# Redesigning an antibody Fv against ribosomal protein uS17

The target was the bacterial small ribosomal subunit protein uS17: MATKAEVTGVVVSSKMEKSVVVAVQRQVRHPLYGKIQRRTSRFVAHNTVDDIKVGDRVSLAETRPLSRRKRWVVTRVIERAK

The starting antibody Fv, numbered sequentially along each chain, was: VH: QVQLQESGPGLVKPSETLSLTCTVSGGSIIGRYISAGWIRQPPGKGLEWIGSIFDVDNADYNPSLKSRVTISVDTSKNQFSLKMNSMTAADTAVYYCARENQYIDANGIVLPTTIFAYWGQGTLVTVSS VL: QSALTQPPSVSGAPGQRVAISCTGSSANIGGGEDVHWYQQLPRTAPKLLIYGNDQRASGVPDRFSGSQSGTSASLVITGLQPEDEADYFCQSVDLDLDADVFGTGTKVTVL

Modelled complex:
């Protein structure tokens, strides 16, 4: 049984048609030292939300592959950029 | 253990089409977190990504090569292929096939980065006039 | 024209530290795209060495480490050994080119 992954992040690019690039900060634990490490990854997501802008905080969910890197969809805008 | 093997001609005449096949054993070519592709390396030079297939009949290509490249998959033989039209001397290179993976973090989240985790041994293709 | 630039060569004596830079732009590394590193021993295929900027692939010794800052990434080899003599390539995604891009490559020579 697959659990749907949901992530949140900040839109950093909307240059591509119907796509946004979202910066997602993740925390991972180093397997040997136990220390928490922060990582920022760029997610390419399909976008159907009107007026999405760089700086908006959004929620993403996994979807079937739309391209090699585009495997996510914007589900909602959590907070608009100021 | 995933293994990849390139096959095809080592010599191609100018203006003709290169056709290479990659046979994969021990794993899939395409899948939820998996894709496969072709990378080339001219003798003594760097690596150039050609393209990657991520679904049946769906591939992403290097835009500089897209007009003359087609990648396809035959899942019944667990093979994928490269066709590159209009070959020139500048296309002489070692051609590698590779299996790509997205990686999953400690929380089970699939990250968008693709890595070329498994490579074939490479096959030299010479374009000779 | 490569989107990621590396020095053509670096060298060090056994036991020394060498660092290999990979310089990009805001379209790739500077925009937050991950950097991966590959080792290519003579006459062999590349092998994944570092992924996700700083994660070692399975079986890679801890003397290899990676980092990223700004528009650049770095691969560091400490305790340099003769078997580390190879070509090293960085790799990322360039959003302006819409392509995977590899660095220009660095030959590491062990003196």

Every structure and binding outcome here was computed, and none was checked by experiment.

(1) The first variant carried H:D60→E, H:I109→L and H:T113→S, and was predicted to bind more tightly than the starting design. (H: and L: mark the binder's heavy and light chains; target residues have no prefix.) In CDR-H3, isoleucine 109 had rested against V7, whereas leucine also reached R26 and F43, perhaps because its different branching fitted that patch better. H:E60 kept the aspartate's hydrogen bond to the backbone of R68, and H:S113 only brushed R69. The individual effects could not be separated, and all three substitutions were carried forward.

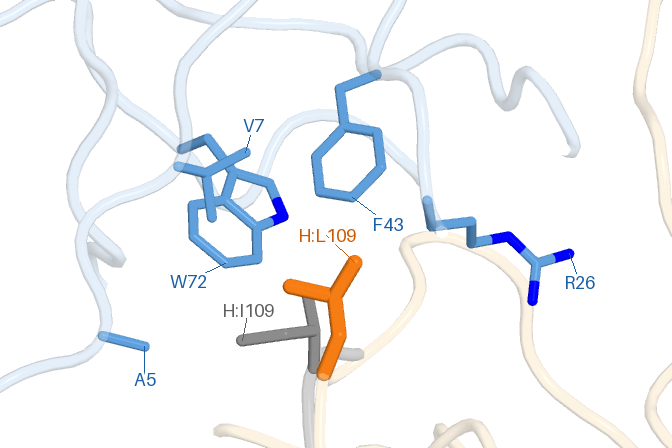
H:I109→L near target V7, R26, F43 and W72, with the old side chain gray, the new one orange and the target's residues blue. In every panel, a dashed line is a polar contact in that particular model; the text goes by what most predictions agree on, which may be fewer bonds.

(2) With L:D34→Y made in CDR-L1, binding was expected to be better than for the best design so far. The aspartate had formed a salt bridge with R26. Tyrosine hydrogen-bonded to R26 and R39 and lay against R39, while H:L109 picked up W72. A neutral, polar side chain with longer reach apparently suited this spot better than a short acid, even between arginines. The substitution was kept.

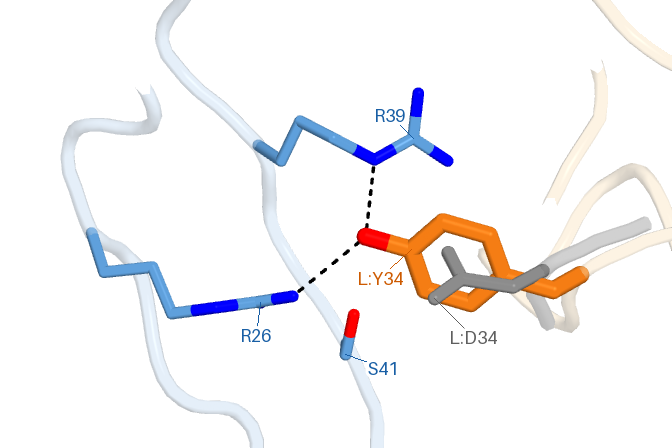
L:D34→Y beside target R26, R39 and S41.

(3) For H:F54→N with H:F116→Y, the predicted outcome was a large loss of affinity. The phenylalanine in CDR-H2 had covered the target loop from P65 to R68, and asparagine retained only R68. H:Y116 gained a hydrogen bond to R68, and other polar contacts appeared, but they seemed a poor exchange for that broad packing. Neither substitution was kept.

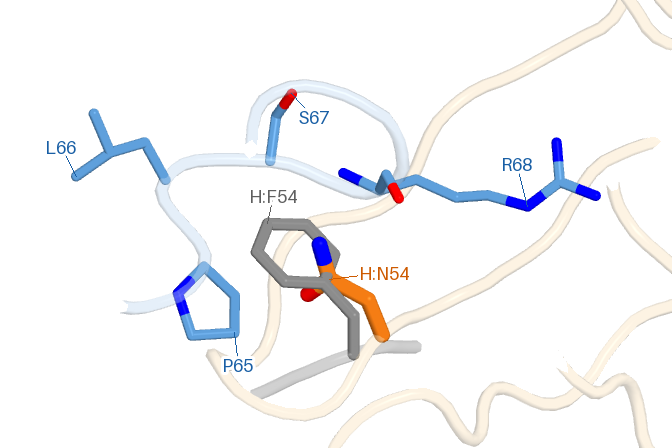
H:F54→N beside target P65, L66, S67 and R68.

(4) Under H:D105→Y and L:E33→D, the modelled interaction was strongly disfavoured. H:D105 had made a salt bridge with R26, as had L:E33 with R42, and neither replacement held a steady contact. One removed the charge, while the other kept it on a side chain probably too short to reach its partner. The variant was dropped.

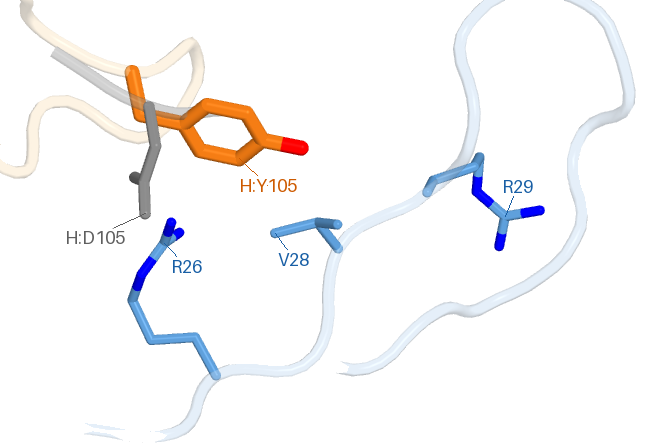
H:D105→Y near target R26, V28 and R29.

(5) The variant with H:R32→D and H:D105→H was predicted to bind far more loosely. It could not be placed reliably on the target, so only the old contacts offered clues. H:R32 had paired with E62 and hydrogen-bonded to R71 through the backbone, and H:D105 had paired with R26. Facing E62 with another acid, while removing the acid opposite R26, plausibly spoiled the match of charges. The best design so far stood.

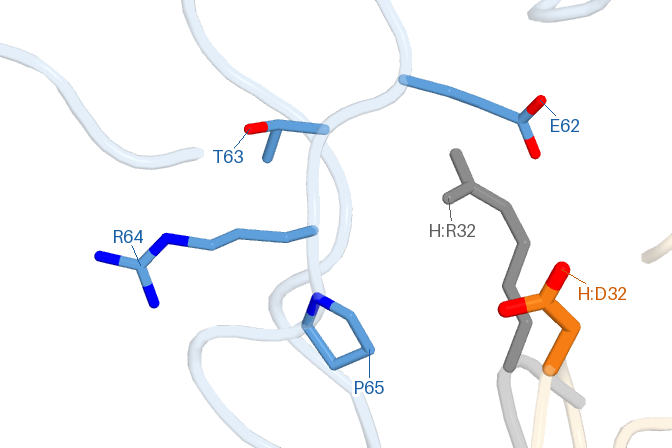
H:R32→D near target E62, T63, R64 and P65.

(6) When H:E100→D and L:G31→Y were made, binding was expected to be much poorer. Again, no dependable bound arrangement emerged. H:E100 had formed a salt bridge with R68, and L:G31 a backbone hydrogen bond to R42. The shorter acid may have fallen short of R68, but its effect could not be separated from the tyrosine's. Both were discarded.

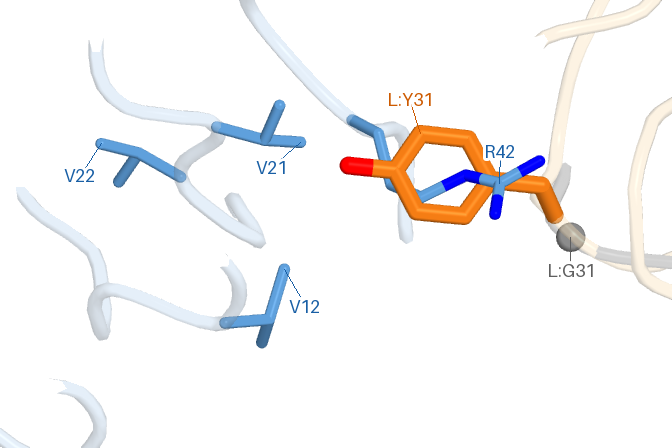
L:G31→Y, laid onto the earlier design's pose, near target V12, V21, V22 and R42.

(7) For L:Y34→F with L:D100→Y, the prediction was a steep drop in affinity. Without its hydroxyl, L:F34 lost the hydrogen bonds to R26 and R39. In CDR-L3, L:Y100 lay against R68 where aspartate had made a salt bridge, and the bridge from H:E100 to R68 vanished too. Although H:E60 formed a new one, disturbing the acids around R68 was a likely cost. The pair was set aside.

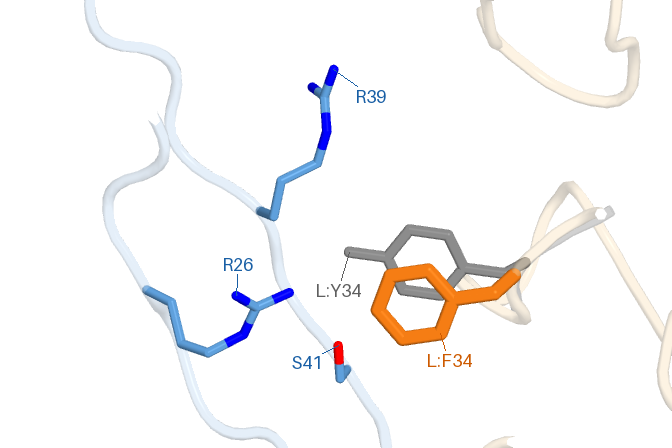
L:Y34→F beside target R26, R39 and S41.

(8) With H:S52→Y and L:N28→G, the computed interaction was disfavoured. The small serine had both touched and hydrogen-bonded to R68, whereas tyrosine kept only the packing, perhaps because its hydroxyl sat too far out. L:N28 had merely grazed R42, though the nearby backbone hydrogen bond from L:S26 to R42 also disappeared. Despite a new salt bridge from L:D100 to R69, the variant did not go forward.

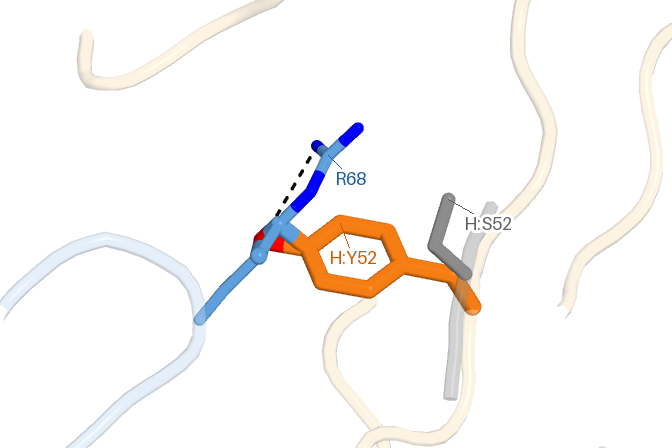
H:S52→Y beside target R68.

(9) Carrying H:P112→E and H:T114→D in CDR-H3, the binder was predicted to hold the target far more loosely. Proline had rested against R69, and threonine had touched and hydrogen-bonded to R68. The variant gave no trustworthy complex, so its contacts were unknown. Acids beside arginines might have looked attractive, but losing proline could have loosened the loop, and R68 already had acidic partners that might repel another. Neither was retained.

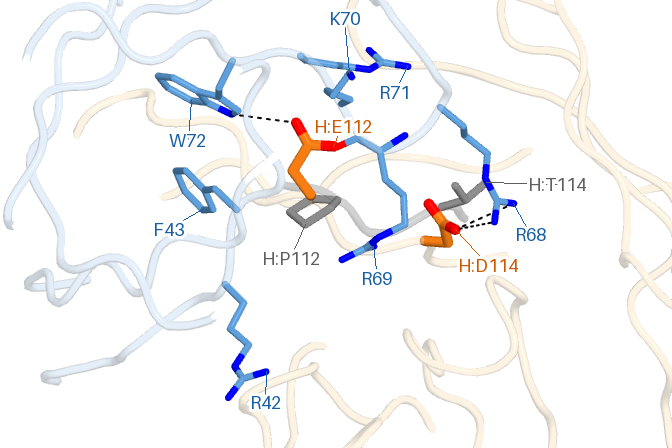
H:P112→E and H:T114→D near target R42, F43, R68, R69 and R71.

(10) With H:N107→A and L:Y34→Q made, binding was expected to be comparable to that of the best design so far. Alanine gave up a hydrogen bond to the backbone of Q27, and glutamine lost the tyrosine's bonds to R26 and R39, only skimming S41. New packing by H:L109, H:L111 and H:P112 may have compensated. The lost bonds therefore looked dispensable in this setting, but the variant was not adopted.

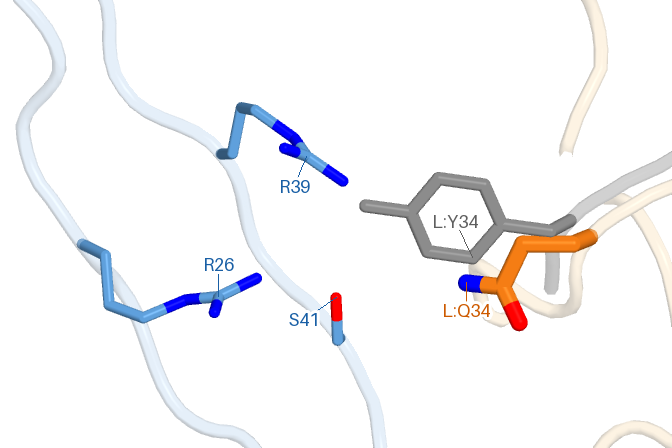
L:Y34→Q beside target R26, R39 and S41.

(11) For H:P112→W with L:G32→K, the computed result was a large loss of affinity. Tryptophan kept the proline's contact with R69, added a backbone hydrogen bond there and reached R71, while the lysine only brushed R42. However, the binder shifted on the target, and H:Y33 lost its hold on E62. The added bulk, or a positive charge near target arginines, may have forced the move. The variant was rejected.

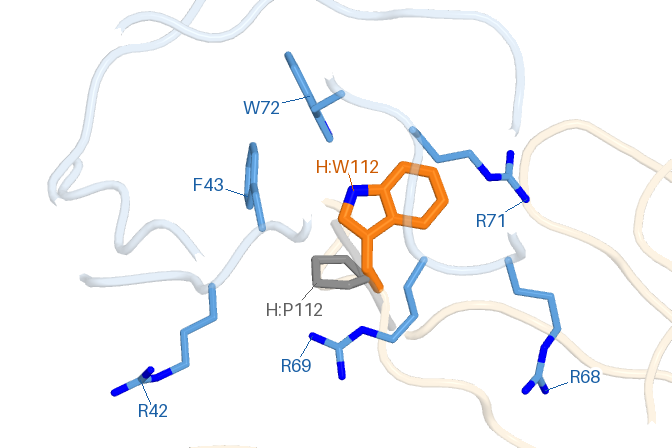
H:P112→W near target R42, F43, R68, R69, R71 and W72.

(12) Under H:T114→V and L:G31→D, the modelled interaction was favoured. Valine, similar in shape to threonine, stayed against R68 without the hydrogen bond. L:D31 replaced the glycine's backbone bond to R42 with packing and a salt bridge, while L:E33 lost its own bridge to that arginine. L:G32 also bonded to S41 through the backbone, and L:L95 met V44, so the gain may have come from a closer fit along this strand. Both substitutions were carried forward.

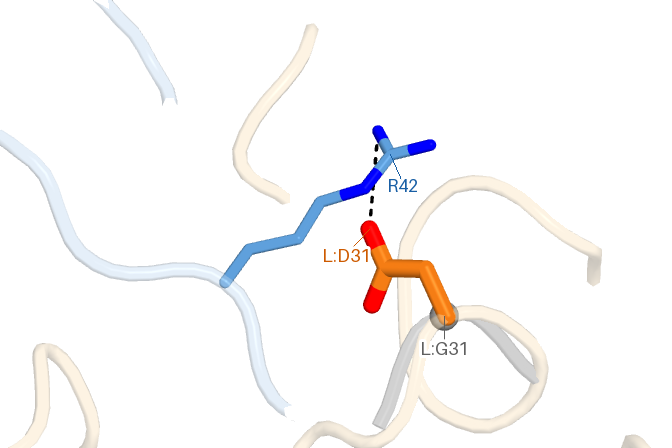
L:G31→D beside target R42.

(13) The variant combining H:Q102→D, L:Q55→Y and L:A99→D was predicted to bind more loosely. H:D102 exchanged packing against R71 for a salt bridge, L:Y55 settled onto P31, and L:D99, like the alanine, hardly reached R69. Elsewhere, H:V114 left R68, and the backbone hydrogen bonds from H:R32 to R71 and from L:G32 to S41 were lost. Those losses may have outweighed the local gains, and none of the substitutions was kept.

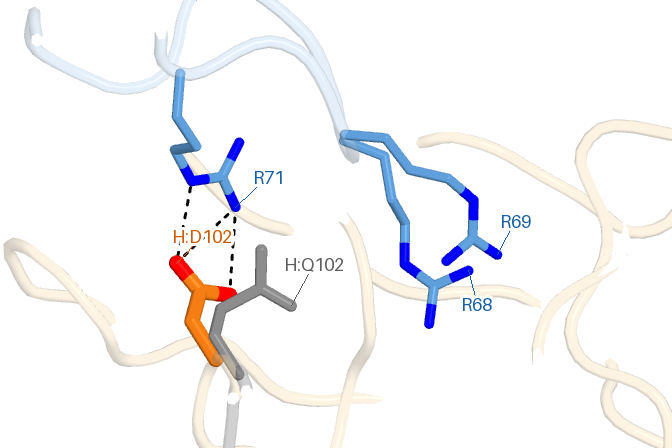
H:Q102→D near target R68, R69 and R71.

(14) When L:D54→S was made alone in CDR-L2, binding was expected to be about the same. Aspartate had hydrogen-bonded to the target's H30, while serine only grazed that histidine and P31. This suggested that the bond contributed little. The best design so far kept its aspartate.

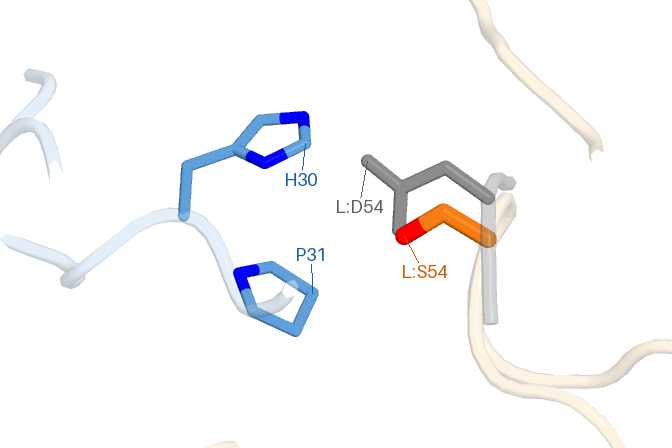
L:D54→S beside target H30 and P31.

(15) For H:Q102→Y with L:D31→W, the predicted outcome was a gain of affinity. Glutamine had simply leaned on R71, whereas tyrosine lay against R68 and R71 and hydrogen-bonded to R71 and the backbone of R68. Tryptophan gave up the aspartate's salt bridge but spread across V12, A23, T40, S41 and R42, and L:E33 recovered its bridge to R42. The rings probably buried more surface while leaving that charge paired, although neither was tested alone. Both were kept.

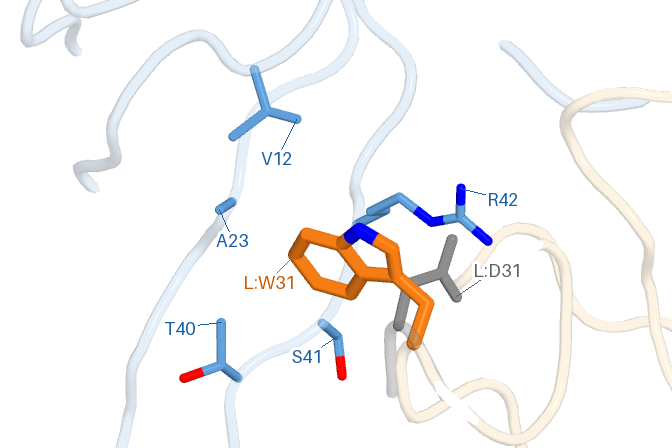
L:D31→W near target V12, A23, T40, S41 and R42.

That variant was the best overall, and was predicted to bind far better than the starting design. It carried H:D60→E, H:Q102→Y, H:I109→L, H:T113→S, H:T114→V, L:G31→W and L:D34→Y, giving the sequence: VH: QVQLQESGPGLVKPSETLSLTCTVSGGSIIGRYISAGWIRQPPGKGLEWIGSIFDVDNAEYNPSLKSRVTISVDTSKNQFSLKMNSMTAADTAVYYCARENYYIDANGLVLPSVIFAYWGQGTLVTVSS VL: QSALTQPPSVSGAPGQRVAISCTGSSANIGWGEYVHWYQQLPRTAPKLLIYGNDQRASGVPDRFSGSQSGTSASLVITGLQPEDEADYFCQSVDLDLDADVFGTGTKVTVL

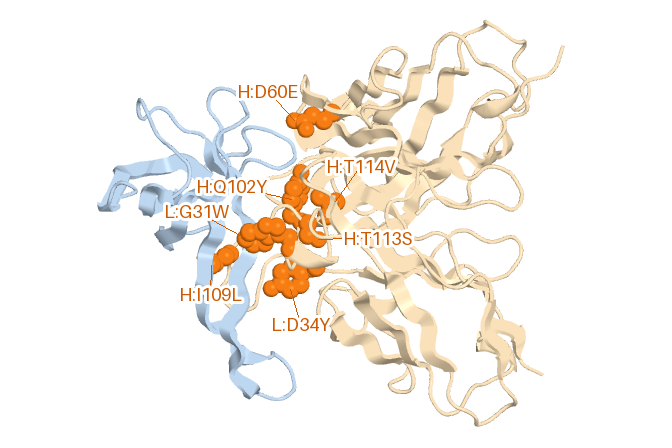
The whole final complex, with the target pale blue, the binder pale orange and the side chains that differ from the start as orange spheres.

So what did this target want from a binder? The predictions favoured a close-fitting pocket around R68, with acids at H:E100 and L:D100, a backbone-binding H:E60, a small hydroxyl at H:S52, and packing from H:W49, H:F54, H:Y102 and H:V114. Beyond that pocket, they favoured opposite charges with enough reach to pair: H:D105 with R26, L:E33 with R42, and H:R32 with E62.

They also favoured designs with hydrophobic side chains on the target's strands, namely leucine at H:109 against V7, F43 and W72, and tryptophan at L:31 over V12 and A23. A neutral, polar residue appeared to suit L:34, while L:54 and H:107 seemed tolerant.

The changes to avoid were inferred from combined substitutions, so they were less certain individually. The predictions went against variants that shortened, removed or reversed those paired charges, took the ring from H:F54, enlarged H:S52 or replaced H:P112. Even on this arginine-rich surface, adding acids was no dependable route to better predicted binding, and the favoured designs combined well-placed charges with broader packing.